How does an antibody grip a surface crowded with charge? This site, on a DUF695 domain-containing protein from Actinoplanes, mixes acidic side chains with arginines, tyrosines and a leucine-bearing loop. Charged groups give up water on binding, and need suitable partners in return.

The target: MTEQAVQIGLDLDGEGLPTSEQVAAVRRLERSIEAAIAADDTGELDGDEFGGGQVTLYLYGPDADRLLASVEQLVKDFPAADRWAELRYGDLDDPSALERRIQL

The starting antibody Fv: VH: EVQLLESGPGLVKPSQTLSLTCTVSGGSFKRKRGVVSWIRQHPGKGLEWIGYIYKSGSTYYNPSLKSRVAMSVDTSKNQFSLTLSSVTAADTAVYYCARIMAFFRRLDIWGQGTLVTVSS VL: DIQMTQSPSSLSASVGDRVTIACRASQSISSYLNWYQQKPGKAPKLLIYATSILQSGVPSRFSGSGSGTDFTLTISSVRPEDFATYFCQQAYSYPLTFGQGTKVDIK

Computed backbone of the complex, before any changes:
Amino acid sequence: MTEQAVQIGLDLDGEGLPTSEQVAAVRRLERSIEAAIAADDTGELDGDEFGGGQVTLYLYGPDADRLLASVEQLVKDFPAADRWAELRYGDLDDPSALERRIQL
Amino acid sequence: EVQLLESGPGLVKPSQTLSLTCTVSGGSFKRKRGVVSWIRQHPGKGLEWIGYIYKSGSTYYNPSLKSRVAMSVDTSKNQFSLTLSSVTAADTAVYYCARIMAFFRRLDIWGQGTLVTVSS
Amino acid sequence: DIQMTQSPSSLSASVGDRVTIACRASQSISSYLNWYQQKPGKAPKLLIYATSILQSGVPSRFSGSGSGTDFTLTISSVRPEDFATYFCQQAYSYPLTFGQGTKVDIK
Repeated sequence: MTEQAVQIGLDLDGEGLPTSEQVAAVRRLERSIEAAIAADDTGELDGDEFGGGQVTLYLYGPDADRLLASVEQLVKDFPAADRWAELRYGDLDDPSALERRIQL
Repeated sequence: EVQLLESGPGLVKPSQTLSLTCTVSGGSFKRKRGVVSWIRQHPGKGLEWIGYIYKSGSTYYNPSLKSRVAMSVDTSKNQFSLTLSSVTAADTAVYYCARIMAFFRRLDIWGQGTLVTVSS
Repeated sequence: DIQMTQSPSSLSASVGDRVTIACRASQSISSYLNWYQQKPGKAPKLLIYATSILQSGVPSRFSGSGSGTDFTLTISSVRPEDFATYFCQQAYSYPLTFGQGTKVDIK
């Protein structure tokens, strides 16, 4: 089964390391995302990464569009300076896989 | 923050096997879908992509090196290894490990590199 | 393999100049082009991916454009820290390949 990916980017409008409040807020978002993914059976959350005033959330599933749709409103509602999603419709070694960037 | 650091011997004799290790630190590489790529830069020349390895152990190698290259991972140590067999002077280069991201196969975080000289 | 050819091989610029670097692919790579900066003794650093998307932390004076076979990196007003070698990299097919580099020197 071909795995697809959704990477959620959030600009926290910080300068470097996140505050403990920002981390806690992102952790709450991640719990909501995991619940939404489970309810819709759209994939899994495979971690996060903080750096450069941003956080990236790494999501994977069989259908990147359905995966994004299951979490999109949660991301849009999260207070951030900027939000985006990067989608890949195939494995890393598939040269024909489509890729999209979506402003949220 | 994710950081990568290459290590290995700086000098290798012809016909031997070059062995390098990339140690990854930082929380984000705990992801089970982490991927590390190896790239080398020949003296006075450009960059040559060697291949990548998933944290799962799945690999893809540059066809030009496929018969001589092997990669492996030790997930307990977050260490990714590269071997290149039957080396010659043409394999003298600075070797980098880097994180490769699926979206547009970009190499967004690089180690500092380690020079390997193949000399008698 | 897809060959990537950069031009010029080197150039000299004064602080404040607009600098343009070209990269040509031997076949269409759609928008699958990334740009890297490398300073002496340092690893390459990602600047731009997918032709025109700036990596986090990269100043807005850097921009990228193009499609198909012809791509351009532009520095709108070069600063002292921008004197480096720049590489393009196609991400369309394996093996991933890089241009030979363009050295930007201070005039």

Every structure and binding outcome here is computed, not measured. H: and L: mark the heavy and light chains, each numbered sequentially, and unprefixed residues belong to the target. Each trial mutates the parent, the best design so far.

Problem: We change H:Ala102 to Asp and H:Phe104 to Asn. The alanine grazes Arg88, Leu92 and Glu99, while the phenylalanine packs against Glu99 and hydrogen-bonds to it through the backbone. What happens to the bound state?

Solution: It is predicted to be essentially unaltered, so the parent stays. The aspartate pairs with Arg88 and hydrogen-bonds to Tyr60, while the asparagine keeps only the backbone bond. Polar gains may offset lost packing, including some on Leu92.

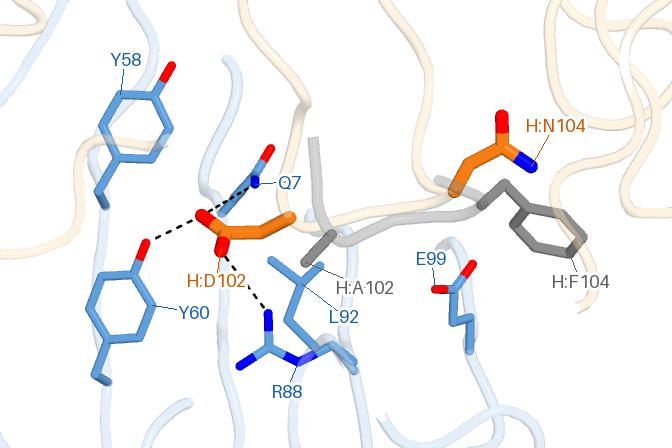
H:Ala102 to Asp and H:Phe104 to Asn near Tyr60, Arg88 and Glu99, with old side chains gray, new ones orange and target residues blue. Throughout, dashed lines are the polar contacts of just the one model drawn; the text follows the consensus of the predictions, so the two can differ.

Problem: H:Arg106 forms a salt bridge with Glu86. Does changing H:Arg106 to Tyr weaken binding?

Solution: Yes, the prediction is weaker binding, and we keep the arginine. Tyrosine only brushes Gln7 and Glu86, and a neutral ring probably cannot replace the charge pair.

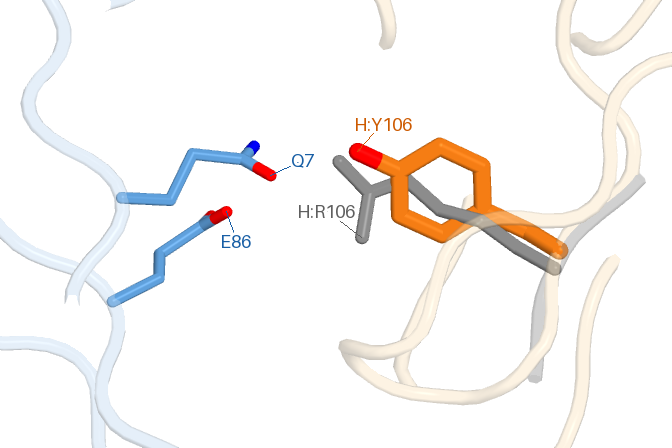
H:Arg106 to Tyr, with Gln7 and Glu86.

Problem: L:Tyr94 rests against Leu92 and Asp93 and hydrogen-bonds to the Leu92 backbone. Is L:Tyr94 to Ile an upgrade?

Solution: No, it is a predicted sideways move, and is not kept. Isoleucine makes no lasting contact, but H:Tyr54 and H:Tyr60 gain hydrogen bonds to the same loop, perhaps compensating.

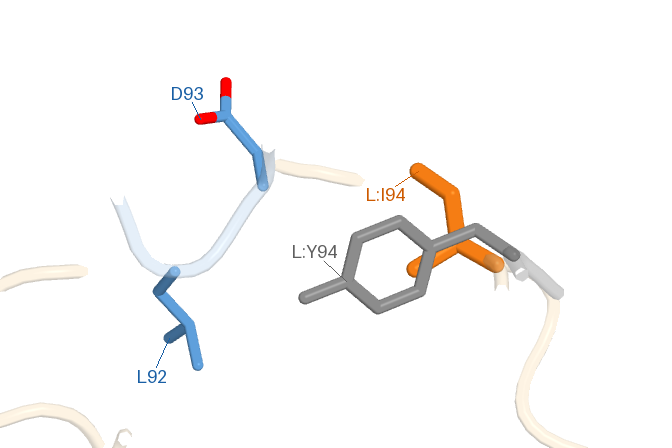
L:Tyr94 to Ile, with Leu92 and Asp93.

Problem: H:Arg33 forms salt bridges with Glu3, Glu44 and Asp46 and lies against Tyr60, while L:Tyr92 skims Pro95. With H:Arg33 to Thr and L:Tyr92 to His, would binding remain the same?

Solution: No, it is expected to decrease, so both are discarded. Threonine touches only Tyr58, and histidine finds no stable partner. H:Arg31 takes over Glu3 and Glu44, but H:Lys32 loses its bridge to Glu44. Removing charge from this acidic cluster is the likely cost, though the mutations are not tested separately.

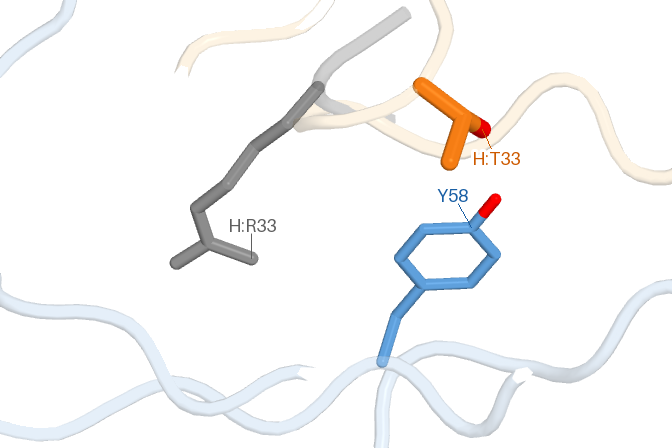
H:Arg33 to Thr beside Tyr58, with the parent overlaid on the new pose.

Problem: H:Tyr54 packs against Leu92. How does H:Tyr54 to Met affect the bound state?

Solution: Its modelled stability hardly changes, and the tyrosine stays. Methionine also covers Leu92, suggesting that either nonpolar surface serves.

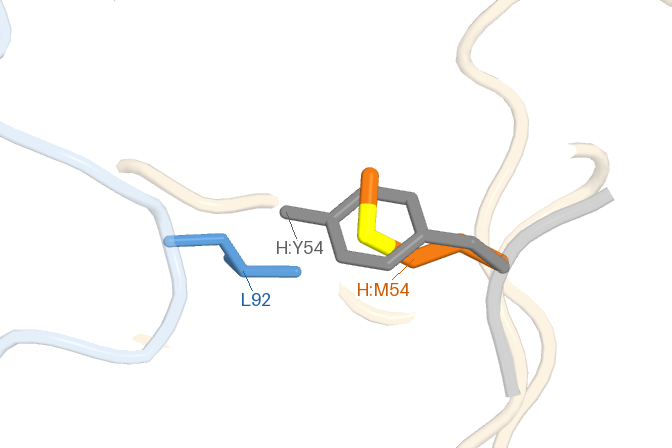
H:Tyr54 to Met, with Leu92.

Problem: H:Phe103 sits against Glu86, Leu87, Glu99 and Arg100. Does H:Phe103 to Val weaken binding?

Solution: No, it strengthens predicted binding and gives us a new parent. Valine gives up Arg100 but adds Gln7 and Arg88, and neighbouring H:Phe104 gains Glu86 and Arg100. The smaller side chain may seat the loop better against the strands, despite some lost hydrogen bonds elsewhere.

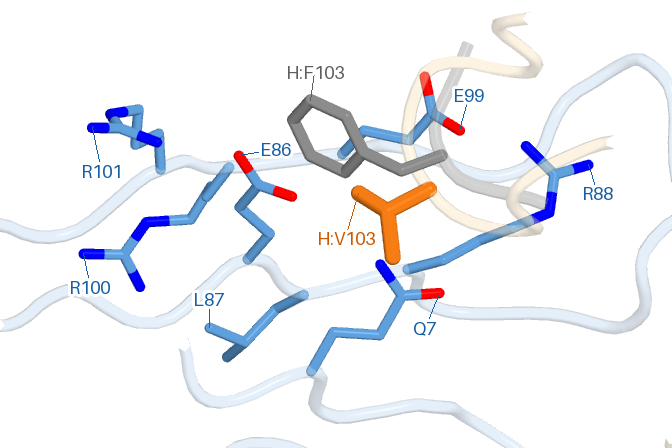
H:Phe103 to Val among Gln7, Glu86, Leu87, Arg88 and Glu99.

Problem: We change H:Tyr52 to Met, H:Phe104 to Tyr and H:Arg105 to Glu. The tyrosine contacts Leu92 and Asp93, the phenylalanine covers Glu86 and Glu99 through Arg101, and the arginine lies against Leu92 and the like-charged Arg88. Is this an upgrade?

Solution: No, it is a large predicted downgrade, and the parent stands. The antibody adopts a different pose. The glutamate pairs with Arg27 near Asp48, the new tyrosine grazes Arg31 and Glu34, and methionine has no consistent contact. We cannot assign the loss to any one mutation.

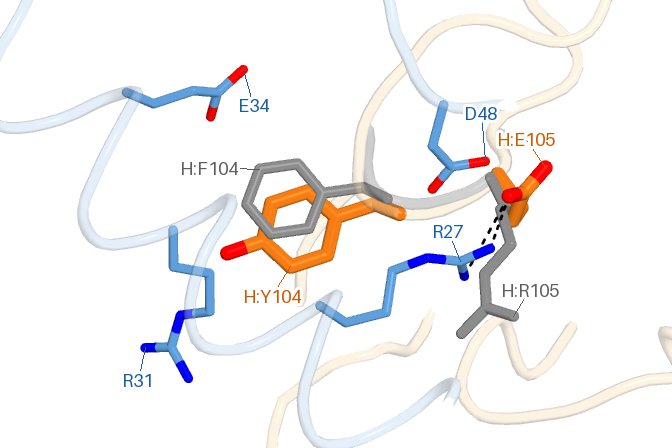
H:Arg105 to Glu and H:Phe104 to Tyr near Arg27, Arg31, Glu34 and Asp48, with the parent overlaid on the new pose.

Problem: H:Ala102 lightly touches Gln7, Arg88, Leu92 and Glu99, and H:Arg105 leans on Arg88 and Leu92. With H:Ala102 to Leu and H:Arg105 to Asp, would binding remain the same?

Solution: No, predicted binding falls sharply, and neither is kept. No reliable pose emerges, so contacts cannot explain the result. Both trials with an acid at H:105 fare badly, hinting that the site's overall acidity matters more than nearby Arg88, but both include other mutations.

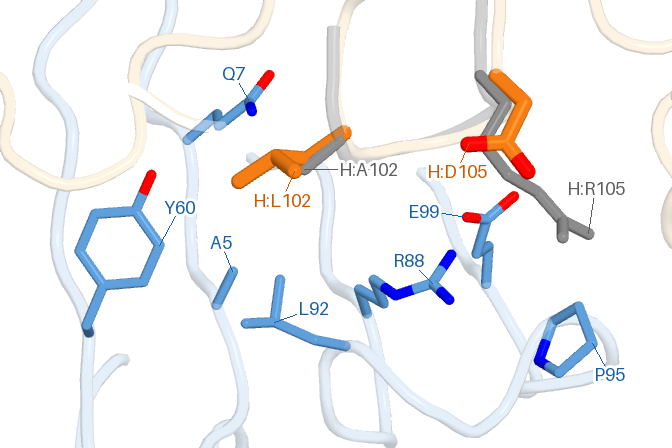
H:Arg105 to Asp and H:Ala102 to Leu, with Gln7, Arg88, Leu92 and Glu99.

Problem: H:Tyr60 just reaches Asp93, while L:Tyr32 packs against Glu99 and hydrogen-bonds to its backbone. What do H:Tyr60 to Asn and L:Tyr32 to Lys do to the bound state?

Solution: They are predicted to stabilise it, and both carry forward. Asparagine remains marginal. Lysine, although close to Arg88, forms a salt bridge with Glu99 and a hydrogen bond to the Ala97 backbone. That charge pair is a plausible explanation, though it is not isolated.

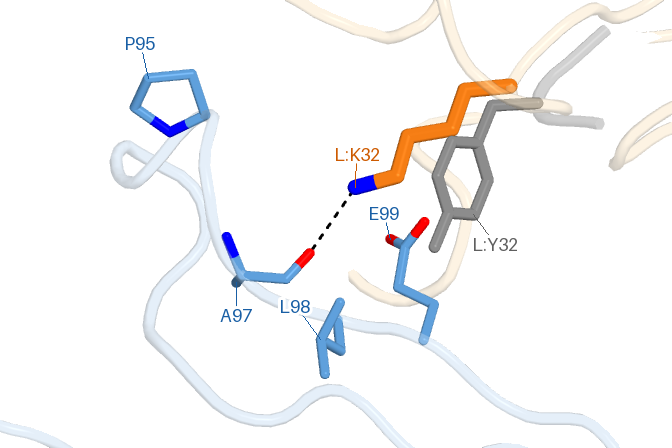
L:Tyr32 to Lys, with Pro95, Ala97, Leu98 and Glu99.

Problem: L:Tyr94 still touches Leu92 and Asp93, with a hydrogen bond to the Leu92 backbone. Does L:Tyr94 to Phe weaken binding?

Solution: No, computed binding strengthens, and this becomes the parent. The ring keeps the packing that isoleucine lost. H:Arg105 now bonds to the Leu92 backbone, and L:Tyr92 settles against Pro95. The ring seems useful and the hydroxyl dispensable, perhaps because another donor can replace it.

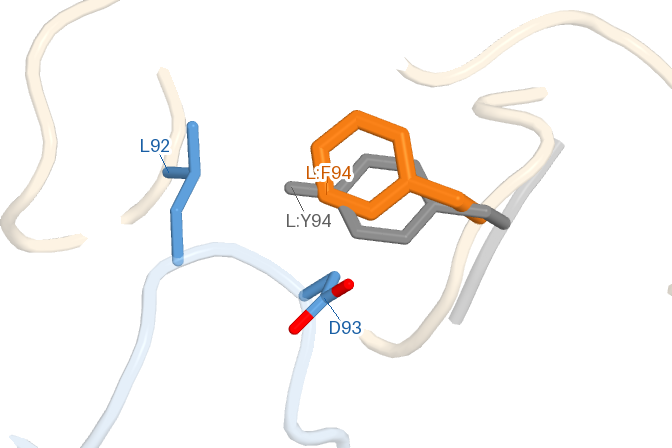
L:Tyr94 to Phe, with Leu92 and Asp93.

Problem: L:Tyr92 now rests on Pro95. Is L:Tyr92 to Gln an upgrade?

Solution: No, the prediction is about level, so the tyrosine remains. Glutamine hydrogen-bonds to the Pro95 backbone, which may balance the loss of both ring packing and the bridge from L:Lys32 to Glu99.

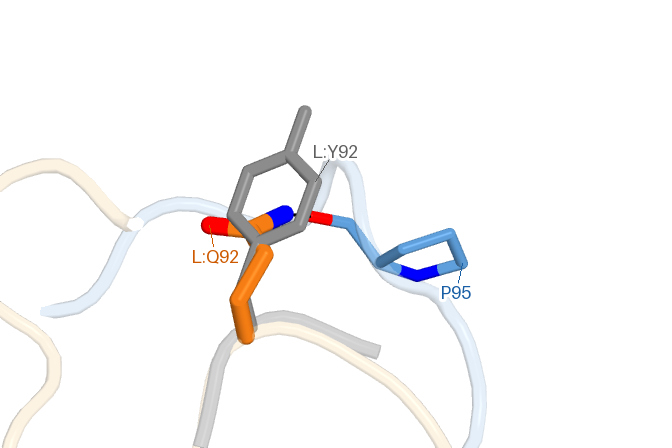
L:Tyr92 to Gln, with Pro95.

Problem: H:Gly34 has no regular target contact, H:Val35 touches Leu92, and H:Ala102 only grazes its neighbours. With H:Gly34 to Leu, H:Val35 to Ile and H:Ala102 to Tyr, would binding remain the same?

Solution: No, it is expected to increase, and all three join the parent. Leucine stays off the target, and isoleucine retains Leu92. Tyrosine packs against Ala5, Tyr60, Arg88, Asp91 and Leu92 and hydrogen-bonds to the backbones of Glu3, Gly90 and Leu92. Its own backbone, like that of H:Val103, bonds to Gln7. Filling this space probably helps, though the three share the credit.

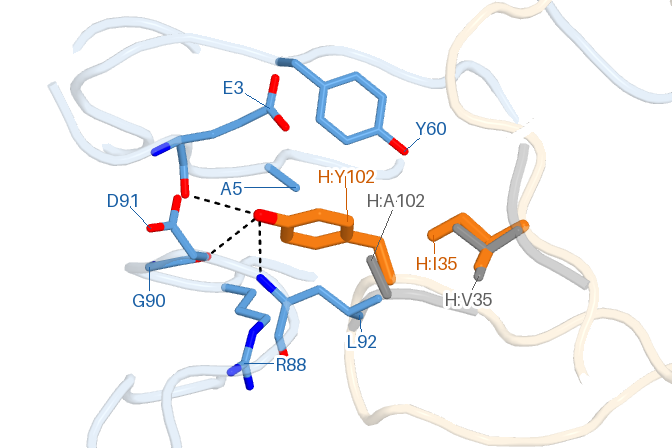
H:Ala102 to Tyr and H:Val35 to Ile, with Glu3, Ala5, Tyr60, Arg88 and Leu92.

Problem: H:Phe104 spans Glu86, Glu99, Arg100 and Arg101, with a backbone hydrogen bond to Glu99. How does H:Phe104 to Lys affect the bound state?

Solution: The model finds it destabilised, so phenylalanine stays. Lysine keeps the backbone bond but packs only against Glu86 and forms no salt bridge, while L:Lys32 loses its own. In this parent, broad coverage seems more useful than added charge.

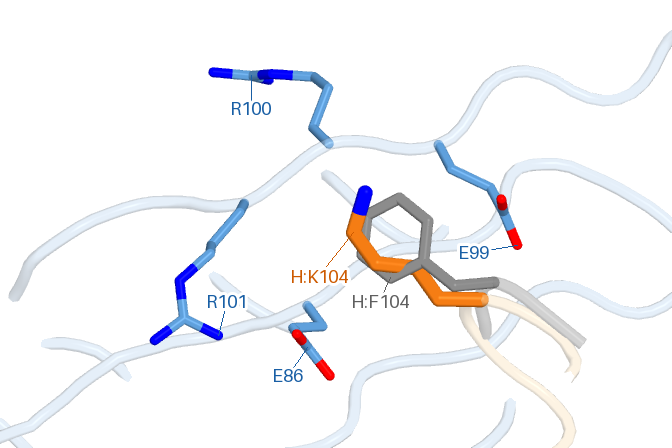
H:Phe104 to Lys, with Glu86, Glu99, Arg100 and Arg101.

Problem: Starting from those same phenylalanine contacts, does H:Phe104 to Trp weaken binding?

Solution: No, predicted binding looks unaffected, and the parent is retained. Tryptophan covers the same residues and adds a hydrogen bond to Glu99. Either ring apparently supplies enough surface.

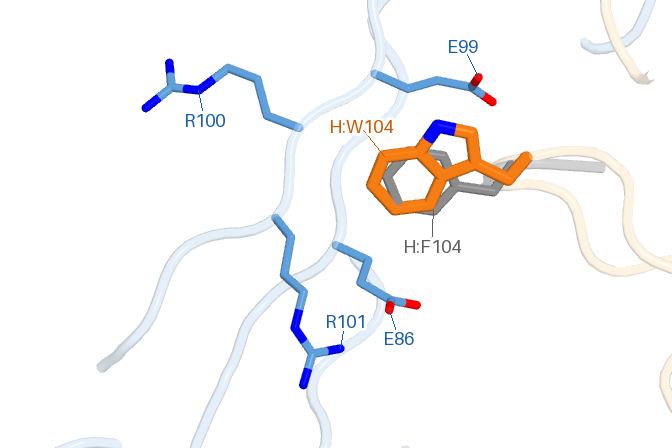
H:Phe104 to Trp, with Glu86, Glu99, Arg100 and Arg101.

Problem: H:Arg99 forms a salt bridge with Glu49. Is H:Arg99 to Lys an upgrade?

Solution: No, it is a predicted sideways move, and arginine stays. Lysine preserves the bridge and hydrogen-bonds to Tyr58, while H:Arg33 loses its bridge to Asp46. Either positive side chain seems to satisfy Glu49.

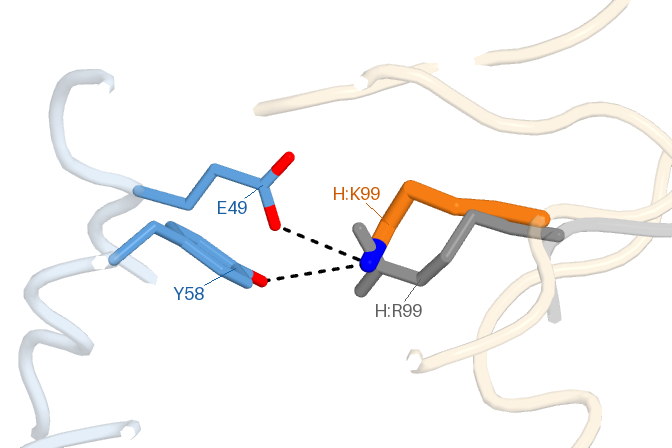
H:Arg99 to Lys, with Glu49 and Tyr58.

The best design is therefore the parent we still hold, with a confidently modelled interface and far better predicted binding than the start. It carries H:Leu34, H:Ile35, H:Asn60, H:Tyr102, H:Val103, L:Lys32 and L:Phe94.

Its sequence: VH: EVQLLESGPGLVKPSQTLSLTCTVSGGSFKRKRLIVSWIRQHPGKGLEWIGYIYKSGSTNYNPSLKSRVAMSVDTSKNQFSLTLSSVTAADTAVYYCARIMYVFRRLDIWGQGTLVTVSS VL: DIQMTQSPSSLSASVGDRVTIACRASQSISSKLNWYQQKPGKAPKLLIYATSILQSGVPSRFSGSGSGTDFTLTISSVRPEDFATYFCQQAYSFPLTFGQGTKVDIK

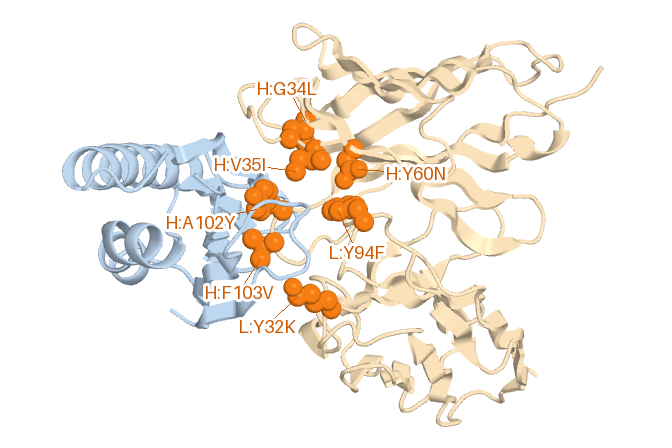
The final complex, with the target pale blue, the binder pale orange and side chains that differ from the start as orange spheres.

What does this target want? The predictions favor positive side chains facing its acids: H:31 to H:33 at Glu3, Glu44, Asp46 and Glu49, H:99 at Glu49, H:106 at Glu86, and L:32 at Glu99. Along the strands they favor a compact valine at H:103, an aromatic ring at H:104 and, with its accompanying mutations, tyrosine at H:102. Leu92 suits a nonpolar surround from H:35, H:52, H:54 and L:94, with phenylalanine the best residue tried at L:94.

The predictions argue against tyrosine at H:106 and lysine at H:104 and, less certainly, against removing the charge at H:33 or reversing it at H:105. An added hydrogen bond or salt bridge does not guarantee better predicted binding, so always check what the rest of the interface gives up.